Side-chain substitutions in a minibinder against an IrrE N-terminal-like domain-containing protein

The target is an IrrE N-terminal-like domain-containing protein from Eubacteriales.

Target sequence: MSKYESLLEEAVQNGIYVLENIDFESKSKGLINGDVIGLSANLKTEAERACTLAEELGHHKLNCGNILNQKDDTNRKQEKKARLWAYKKMITLDKLIDACLNGCQNRYEIAEYLDVTEEFLQDAIDSYRSKFGKTCYKGNYLITFEPALAVHKLVWLQAE

Starting binder sequence: SEEAEKLVKALMRKSVTSKLYAALGKLKGLGEKEEKEAWKQIVKQATKESREELAPIVKALRQ

Predicted structure:
């Protein structure tokens, strides 16, 4: 089951109607209102569809969960929160570690491994760098976000 | 029952989706802002019509 198909199944389970291949003349990738998501016919790959659907599900989650302060939040802040939700949904720190440990050597390979677009992957990495700084620890691993994504196992710390 | 609620959700999904696809022509010839507003109105109308159309069936299923 692809990542996109898994997200579609999740949408159905949450009462969300996903319409595919909509001819949006404005070049919008997706639109949402309430429990209805429309995905553009211009999304050509399953990775593009998965990333777009994840972002729209982020909007749905924030609207339903009372997480948004609707009157105090700008559209820019709301969009950022929805994208952050999508990044955490699609690209966990554990998944980044797993990709690097499985021999992915560049952003293209990592994006292919994670079934996301390179742009979405880079945006997720940038978001994590903004949140954690240049490095963060996860389990027995050190993740560096600058100058490029790298993962190091902390064997020496366990031995002590 | 849980089976009845699953059927109600499936009927609503099918009805709303069908009405939304039928109304897509209303998105033609609009700018980005107008397209978003039209999408909102199409969704509201399709949901309302589906609820009204299915109400007697839903009531029967929940007995």
């Amino acid at each position: 089951m692809s990542k996109y198909e898994s997200l579609l199944e999740e949408a159905v389970q949450n009462g969300i109607y996903v319409l595919e291949n909509i001819d949006f003349e404005s070049k919008s990738k997706g639109l949402i209102n309430g429990d209805v998501i429309g995905l553009s016919a211009n999304l050509k790959t399953e990775a593009e569809r998965a990333c777009t659907l994840a972002e729209e599900l982020g909007h749905h989650k924030l609207n339903c969960g009372n997480i948004l302060n609707q009157k105090d939040d700008t559209n820019r802040k709301q969009e950022k929160k929805a994208r952050l939700w999508a990044y955490k949904k699609m690209i966990t720190l554990d998944k980044l570690i797993d990709a690097c440990l499985n021999g992915c050597q560049n952003r293209y390979e990592i994006a292919e491994y994670l079934d996301v677009t390179e742009e979405f992957l880079q945006d997720a990495i940038d978001s994590y760098r903004s949140k954690f700084g240049k490095t963060c620890y996860k389990g027995n691993y050190l993740i560096t976000f600058e100058p490029a994504l790298a993962v190091h196992k902390l064997v020496w710390l366990q031995a002590e | 029952s849980e089976e009845a609620e699953k059927l109600v959700k499936a009927l609503m999904r099918k009805s709303v989706t069908s009405k939304l696809y039928a109304a897509l022509g209303k998105l033609k010839g609009l700018g980005e802002k107008e397209e978003k507003e039209a999408w909102k109105q199409i969704v509201k109308q399709a949901t309302k019509e589906s609820r009204e159309e299915l109400a007697p069936i839903v009531k029967a299923l929940r007995q």

Every structure and binding effect described here is predicted by computation, and none has been measured in a laboratory.

Round 1 tries K40L on the starting design, which is the first reference. K40, in the binder's second helix, rests against target N33. The variant ranks lower and is dropped. It cannot be placed reliably on the target, so there are no new contacts to read. One possibility is that a branched, nonpolar leucine is a poorer neighbour for an asparagine than a flexible lysine with a polar tip.

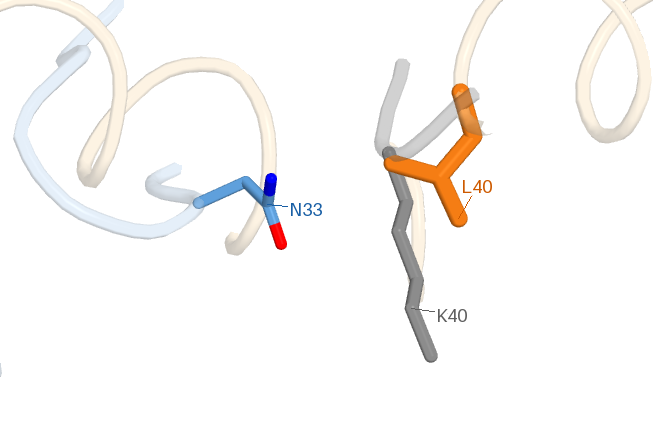
K40L near target N33, with the variant laid onto the reference's pose, the old side chain in gray, the new one in orange and the target in blue. The close-ups each come from a single predicted structure, whose polar contacts are dashed; the description keeps to bonds found in a majority of the models.

Round 2 makes L24Q in the binder's first helix, where the leucine lies against target I22. This is predicted to bind better and becomes the reference. The glutamine hydrogen-bonds to the backbone of target D23, which a leucine side chain cannot do. Binder Y21 also gains a hydrogen bond to the backbone of target E20, and both Y21 and binder W39 now touch target I22. The likely benefit is that the target's backbone finds polar partners while the aromatic rings take over the hydrophobic contact.

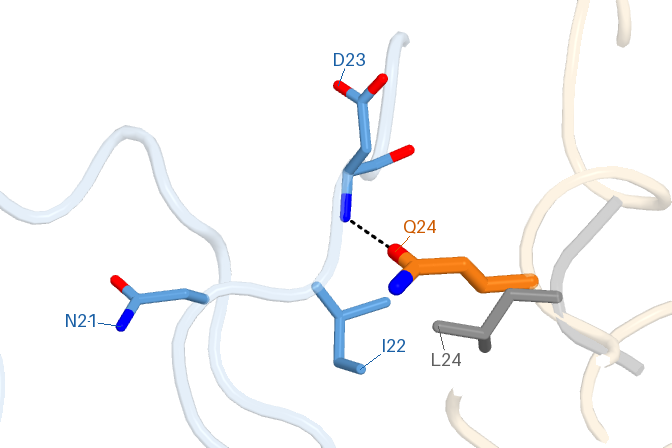
L24Q with target N21, I22 and D23.

Round 3 tests E35Y in the binder's second helix. The glutamate sits against target F24 and hydrogen-bonds to the backbone of target E25 and S26, as well as to the S26 side chain. The variant scores far below the reference, and no dependable binding position emerges. A carboxylate is well suited to accepting hydrogen bonds from a loop's backbone amides and a serine hydroxyl, and a bulky, neutral ring probably cannot reproduce that arrangement.

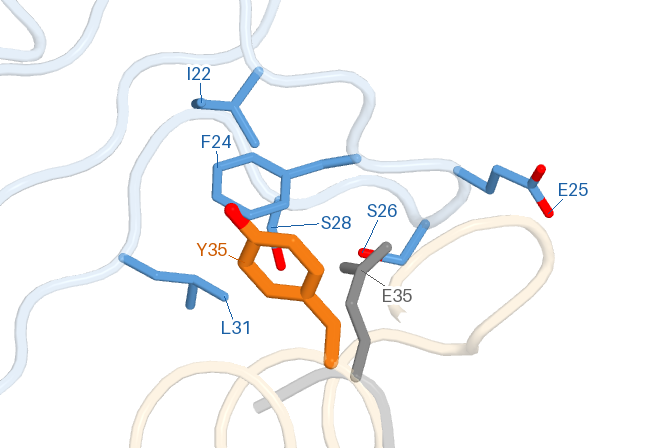
E35Y laid onto the reference's pose, with target I22, F24, E25, S26, S28 and L31.

Round 4 applies K40L to the reference that now carries Q24. Binder K40 still leans on target N33. The substitution is expected to hurt here too. This time the contacts can be read: the leucine touches N33 and hydrogen-bonds to it through its own backbone. Since no contact is lost, these do not explain the drop, though a nonpolar side chain may simply be ill suited to this polar spot.

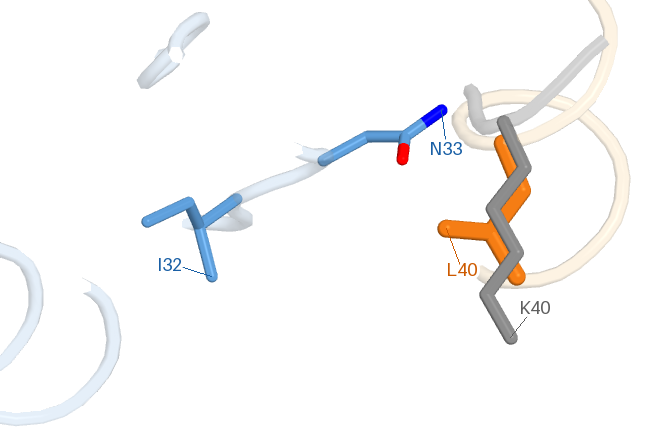
K40L with target I32 and N33.

Round 5 brings E32M to the start of the binder's second helix, where the glutamate touches target S26. The variant ranks about level with the reference and is not kept. Methionine contacts target S26 and K27, and binder E35 picks up a hydrogen bond to target S28. The charge at binder position 32 therefore seems dispensable, and the added contacts bring no clear predicted gain.

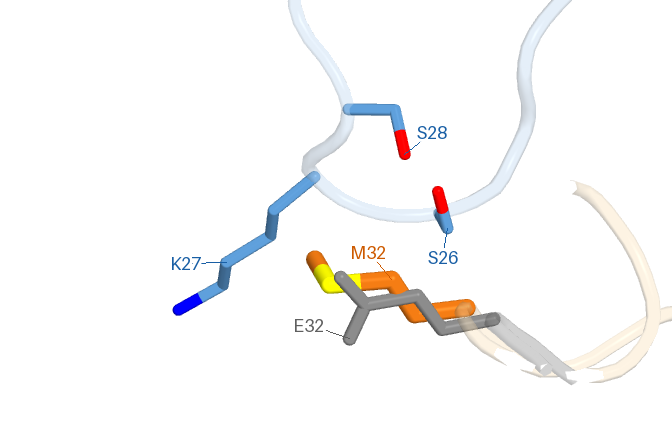
E32M with target S26, K27 and S28.

In round 6 the substitution is V16A, at a residue in the binder's first helix that sits against target Y17. The variant is predicted to bind much worse, and its placement on the target is uncertain. Alanine lacks both of valine's methyl branches, so it plausibly falls short of the tyrosine ring and leaves that surface uncovered.

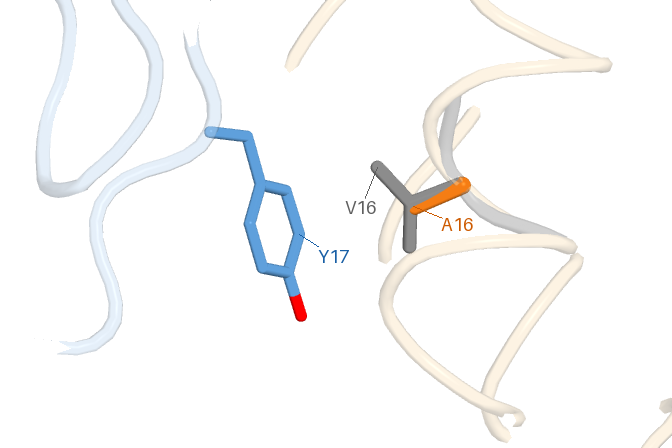
V16A with target Y17.

Round 7 tries L30F in the loop between the binder's helices, where the leucine only grazes target E25. The substitution is predicted to be harmless but no real help, and the reference stays. Phenylalanine makes the same glancing contact, while binder K28 comes to rest against target E25. This position probably lies too far out for a larger hydrophobic group to bury much.

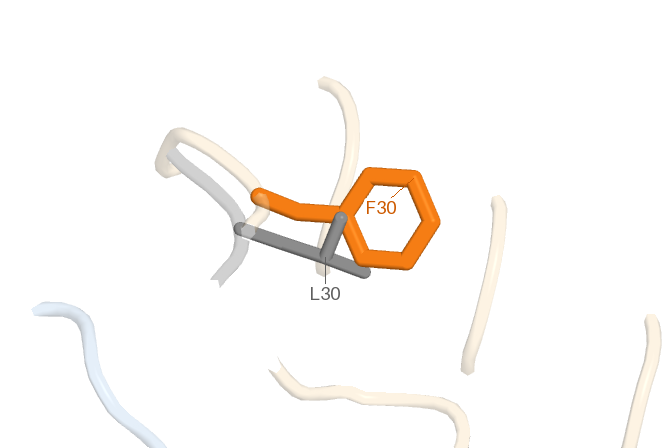
L30F, with no target residue close enough to be drawn.

Round 8 makes V43L in the binder's second helix, where the valine fits against target N33 and V36. The variant ranks far lower, with no trustworthy bound arrangement. Both side chains are hydrophobic, which points to shape as the cause. Leucine reaches farther and branches later, and it may crowd a place where the helix runs close to the target's strands.

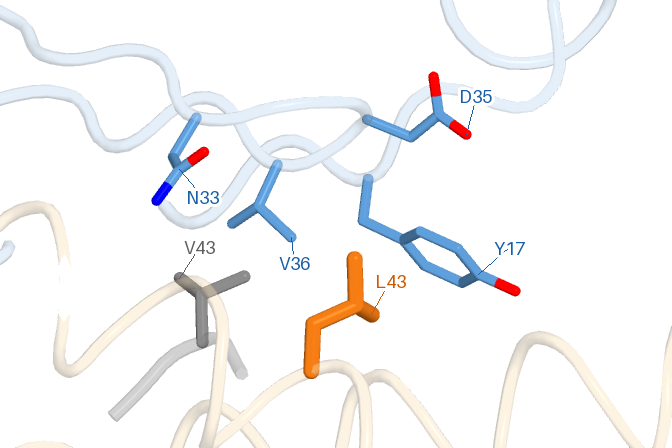
V43L with target Y17, N33, D35 and V36.

Round 9 tests Y21K in the binder's first helix. The tyrosine lies across target L19 and I22 and hydrogen-bonds to the backbone of target E20. This is expected to hurt badly. The variant has no well-defined position on the target, so the reason is an inference: a flexible, charged lysine offers neither a flat face for those hydrophobic residues nor a hydroxyl held at a fixed distance.

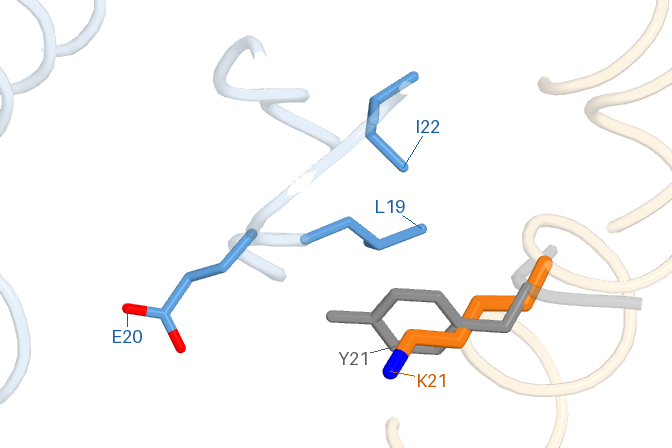
Y21K with target L19, E20 and I22.

Round 10 reverses a charge with K44D, in the binder's second helix, where the lysine makes no consistent contact with the target. The variant scores above the reference and replaces it, so Q24 and D44 both go forward. The aspartate hydrogen-bonds to target N33, as the backbone of binder K40 now does, while binder L20 loses touch with target V36. A short carboxylate is a natural acceptor for an asparagine amide, and securing N33 apparently outweighs the lost contact.

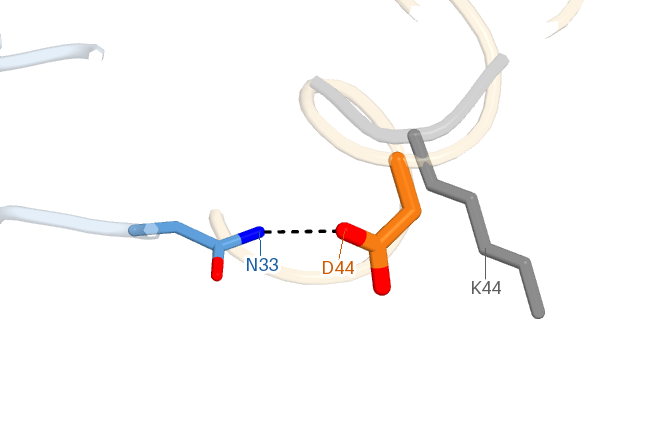
K44D with target N33.

Round 11 tries W39F in the binder's second helix. The tryptophan covers a broad patch made of target I22, F24, L31, V36 and G38. Predicted binding is about the same, and tryptophan is retained. Phenylalanine keeps target F24, L31 and G38 and trades I22 and V36 for I32 and N33, while binder L20 regains target V36. The patch seems able to accommodate a smaller aromatic ring by redistributing its contacts.

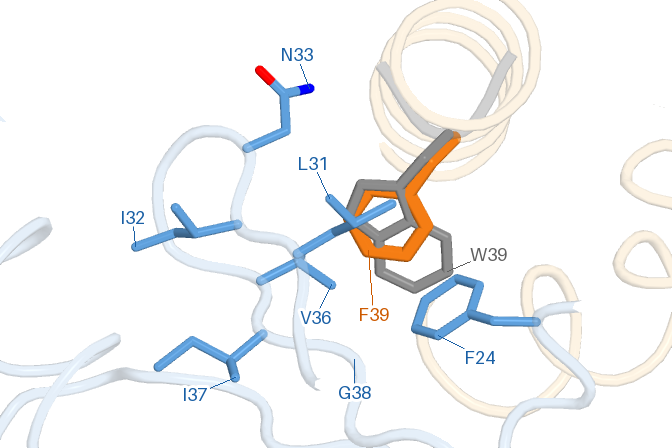
W39F with target F24, L31, I32, N33, V36, I37 and G38.

Round 12 places L27D at the end of the binder's first helix, where the leucine rests on target F24. The substitution is predicted to be very harmful, and the variant cannot be positioned with any certainty. Aspartate probably removes the phenylalanine's hydrophobic cover and puts a charge in its place. Repulsion from the acidic target residues D23 and E25 could add to the cost.

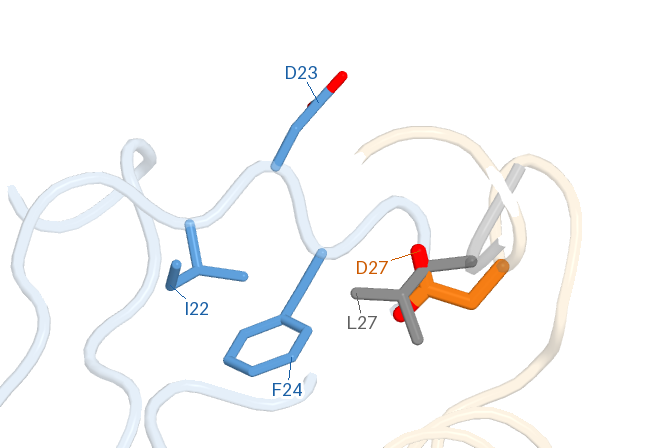
L27D laid onto the reference's pose, with target I22, D23 and F24.

Round 13 makes Y21F, removing only the hydroxyl from the binder tyrosine that touches target L19 and I22 and bonds to the backbone of target E20. It scores far below the reference. The ring still contacts both hydrophobic residues, but the hydrogen bond is gone. This is a clean comparison, and it suggests that ring packing alone is not enough at this position.

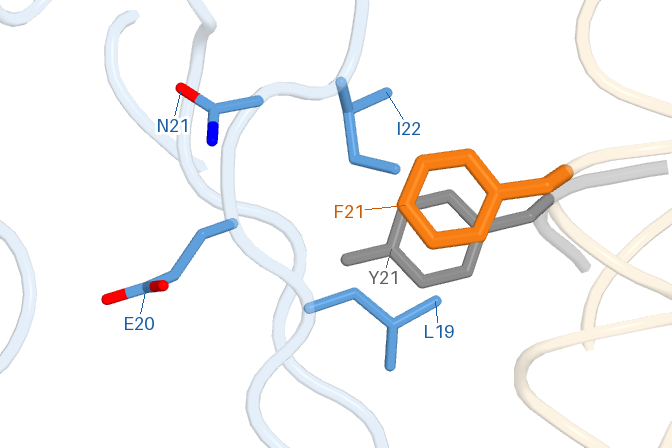
Y21F with target L19, E20, N21 and I22.

Round 14 tries Y21H, putting a polar ring in place of the same binder tyrosine, with its contacts to target L19, E20 and I22. The variant is predicted to bind much worse. Histidine keeps only the contact with L19. Although it can form hydrogen bonds, it is probably too short to reach the target backbone or to span the gap to I22.

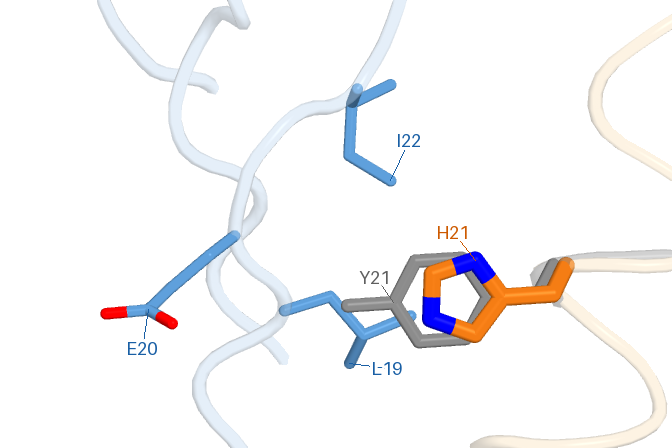
Y21H with target L19, E20 and I22.

In round 15, E35Q swaps acid for amide at the binder residue that touches target F24 and hydrogen-bonds to the target's E25 and S26 loop. The variant ranks far lower and has no reliable placement. Glutamine is nearly the same size as glutamate, so bulk is an unlikely cause. More likely the loop needs a charged group in which both oxygens accept hydrogen bonds, and the amide turns one acceptor into a donor.

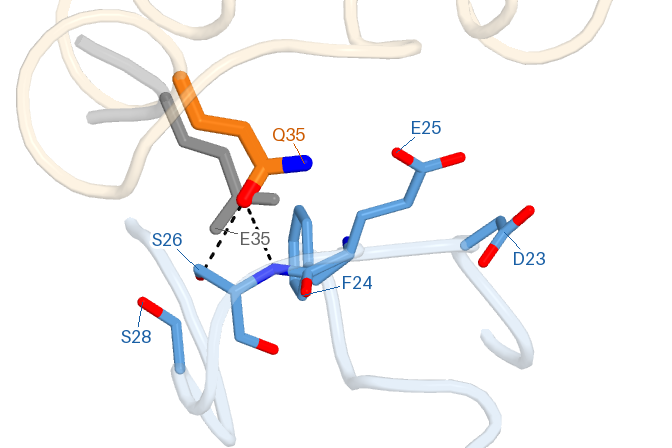
E35Q with target D23, F24, E25, S26 and S28.

Round 16 tests G25E in the binder's first helix, at a glycine with no lasting target contact. The variant scores about even with the reference and is set aside. The new glutamate does not engage the target either. Glutamate generally suits a helix better than glycine does, but any such benefit does not show in the ranking.

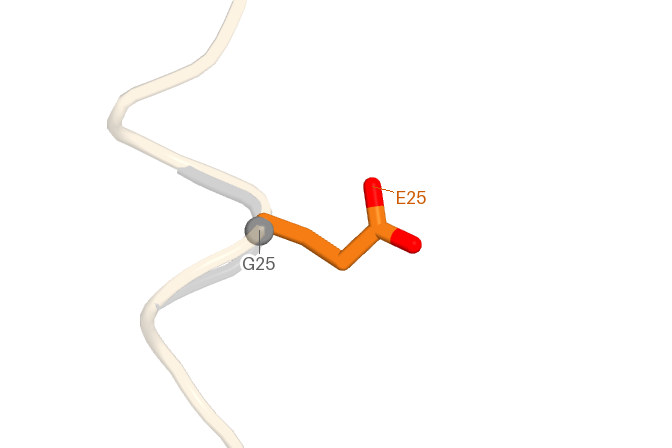
G25E, with no target residue near enough to be drawn.

Round 17 makes L20I in the binder's first helix, where the leucine touches target L19. The substitution is predicted to be helpful, and it joins Q24 and D44 in the reference. Isoleucine touches the same target residue, so the contacts do not explain the gain. Branching closer to the backbone may give a snugger fit, but that is a guess.

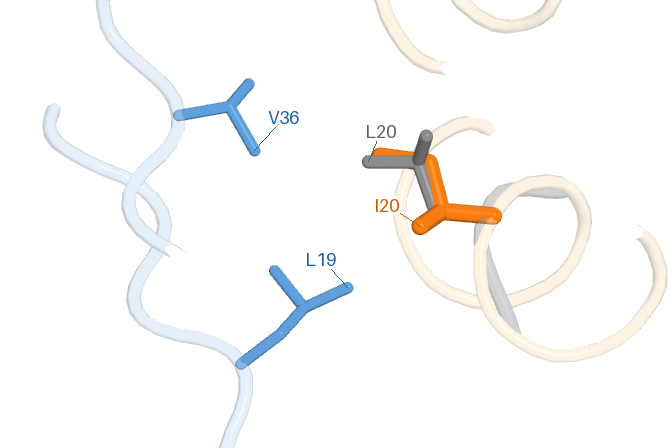
L20I with target L19 and V36.

Round 18 shortens a side chain with E35D. In the current reference, binder E35 lies against target F24 and S26 and hydrogen-bonds to the S26 side chain and the backbone of target E25 and S26. The variant ranks about the same, so glutamate stays. Aspartate touches target F24 and L31 and bonds to target S26 and S28, without the backbone bonds. Binder W39 gains a hydrogen bond to the backbone of target L31 and a contact with target I32, while binder E32 leaves target S26. Set beside tyrosine and glutamine, this suggests that the carboxylate matters more than its exact reach or partners.

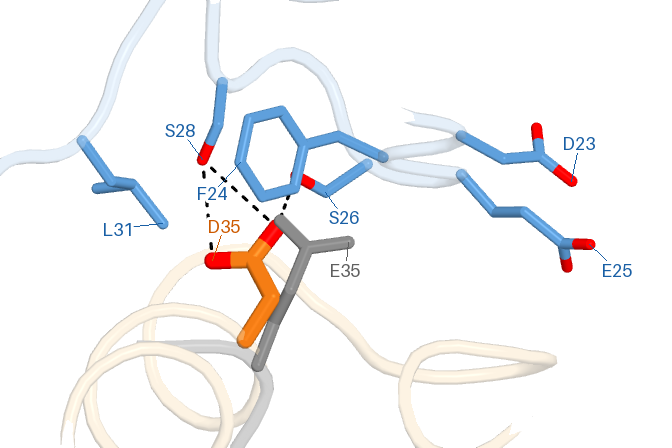
E35D with target D23, F24, E25, S26, S28 and L31.

The best design overall is the reference from round 17, carrying L20I, L24Q and K44D. It ranks far higher than the starting design, and its interface is predicted with confidence.

Final binder sequence: SEEAEKLVKALMRKSVTSKIYAAQGKLKGLGEKEEKEAWKQIVDQATKESREELAPIVKALRQ

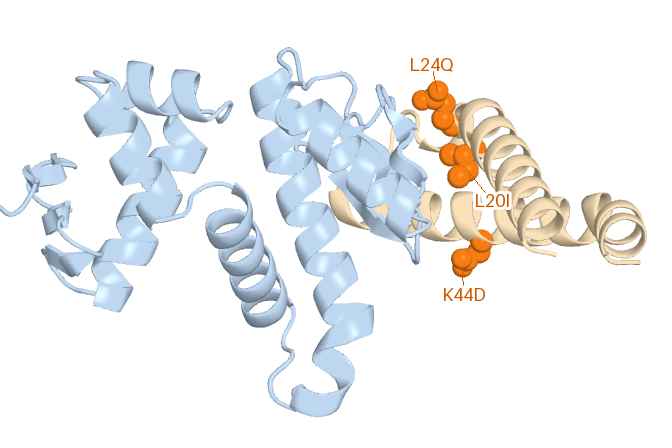
The whole final complex, with the target in pale blue, the binder in pale orange and the side chains changed by L20I, L24Q and K44D as orange spheres.

The predictions favor a binder that covers the target's hydrophobic side chains while hydrogen-bonding to the backbone beside them. On the binder's first helix, that means valine at 16 against target Y17, isoleucine at 20 against target L19, and leucine at 27 against target F24. Position 21 calls for tyrosine, with its ring on target L19 and I22 and its hydroxyl reaching the backbone of target E20. Position 24 does better with a glutamine bonded to the backbone of target D23.

On the binder's second helix, they favor an acid at 35 for the loop around target S26, tryptophan or phenylalanine at 39 over target F24 and L31, a compact valine at 43, and aspartate at 44 for target N33. Binder R13, T17, G29 and K36 also make contacts, but their importance is untested. Binder positions 25, 30 and 32 each tolerate the one substitution tried.

The binder changes to avoid, according to the predictions, are shrinking V16 to alanine, lengthening V43 to leucine, putting an acid at 27 or a leucine at 40, and giving up either the tyrosine at 21 or the carboxylate at 35, even for relatives as close as phenylalanine and glutamine.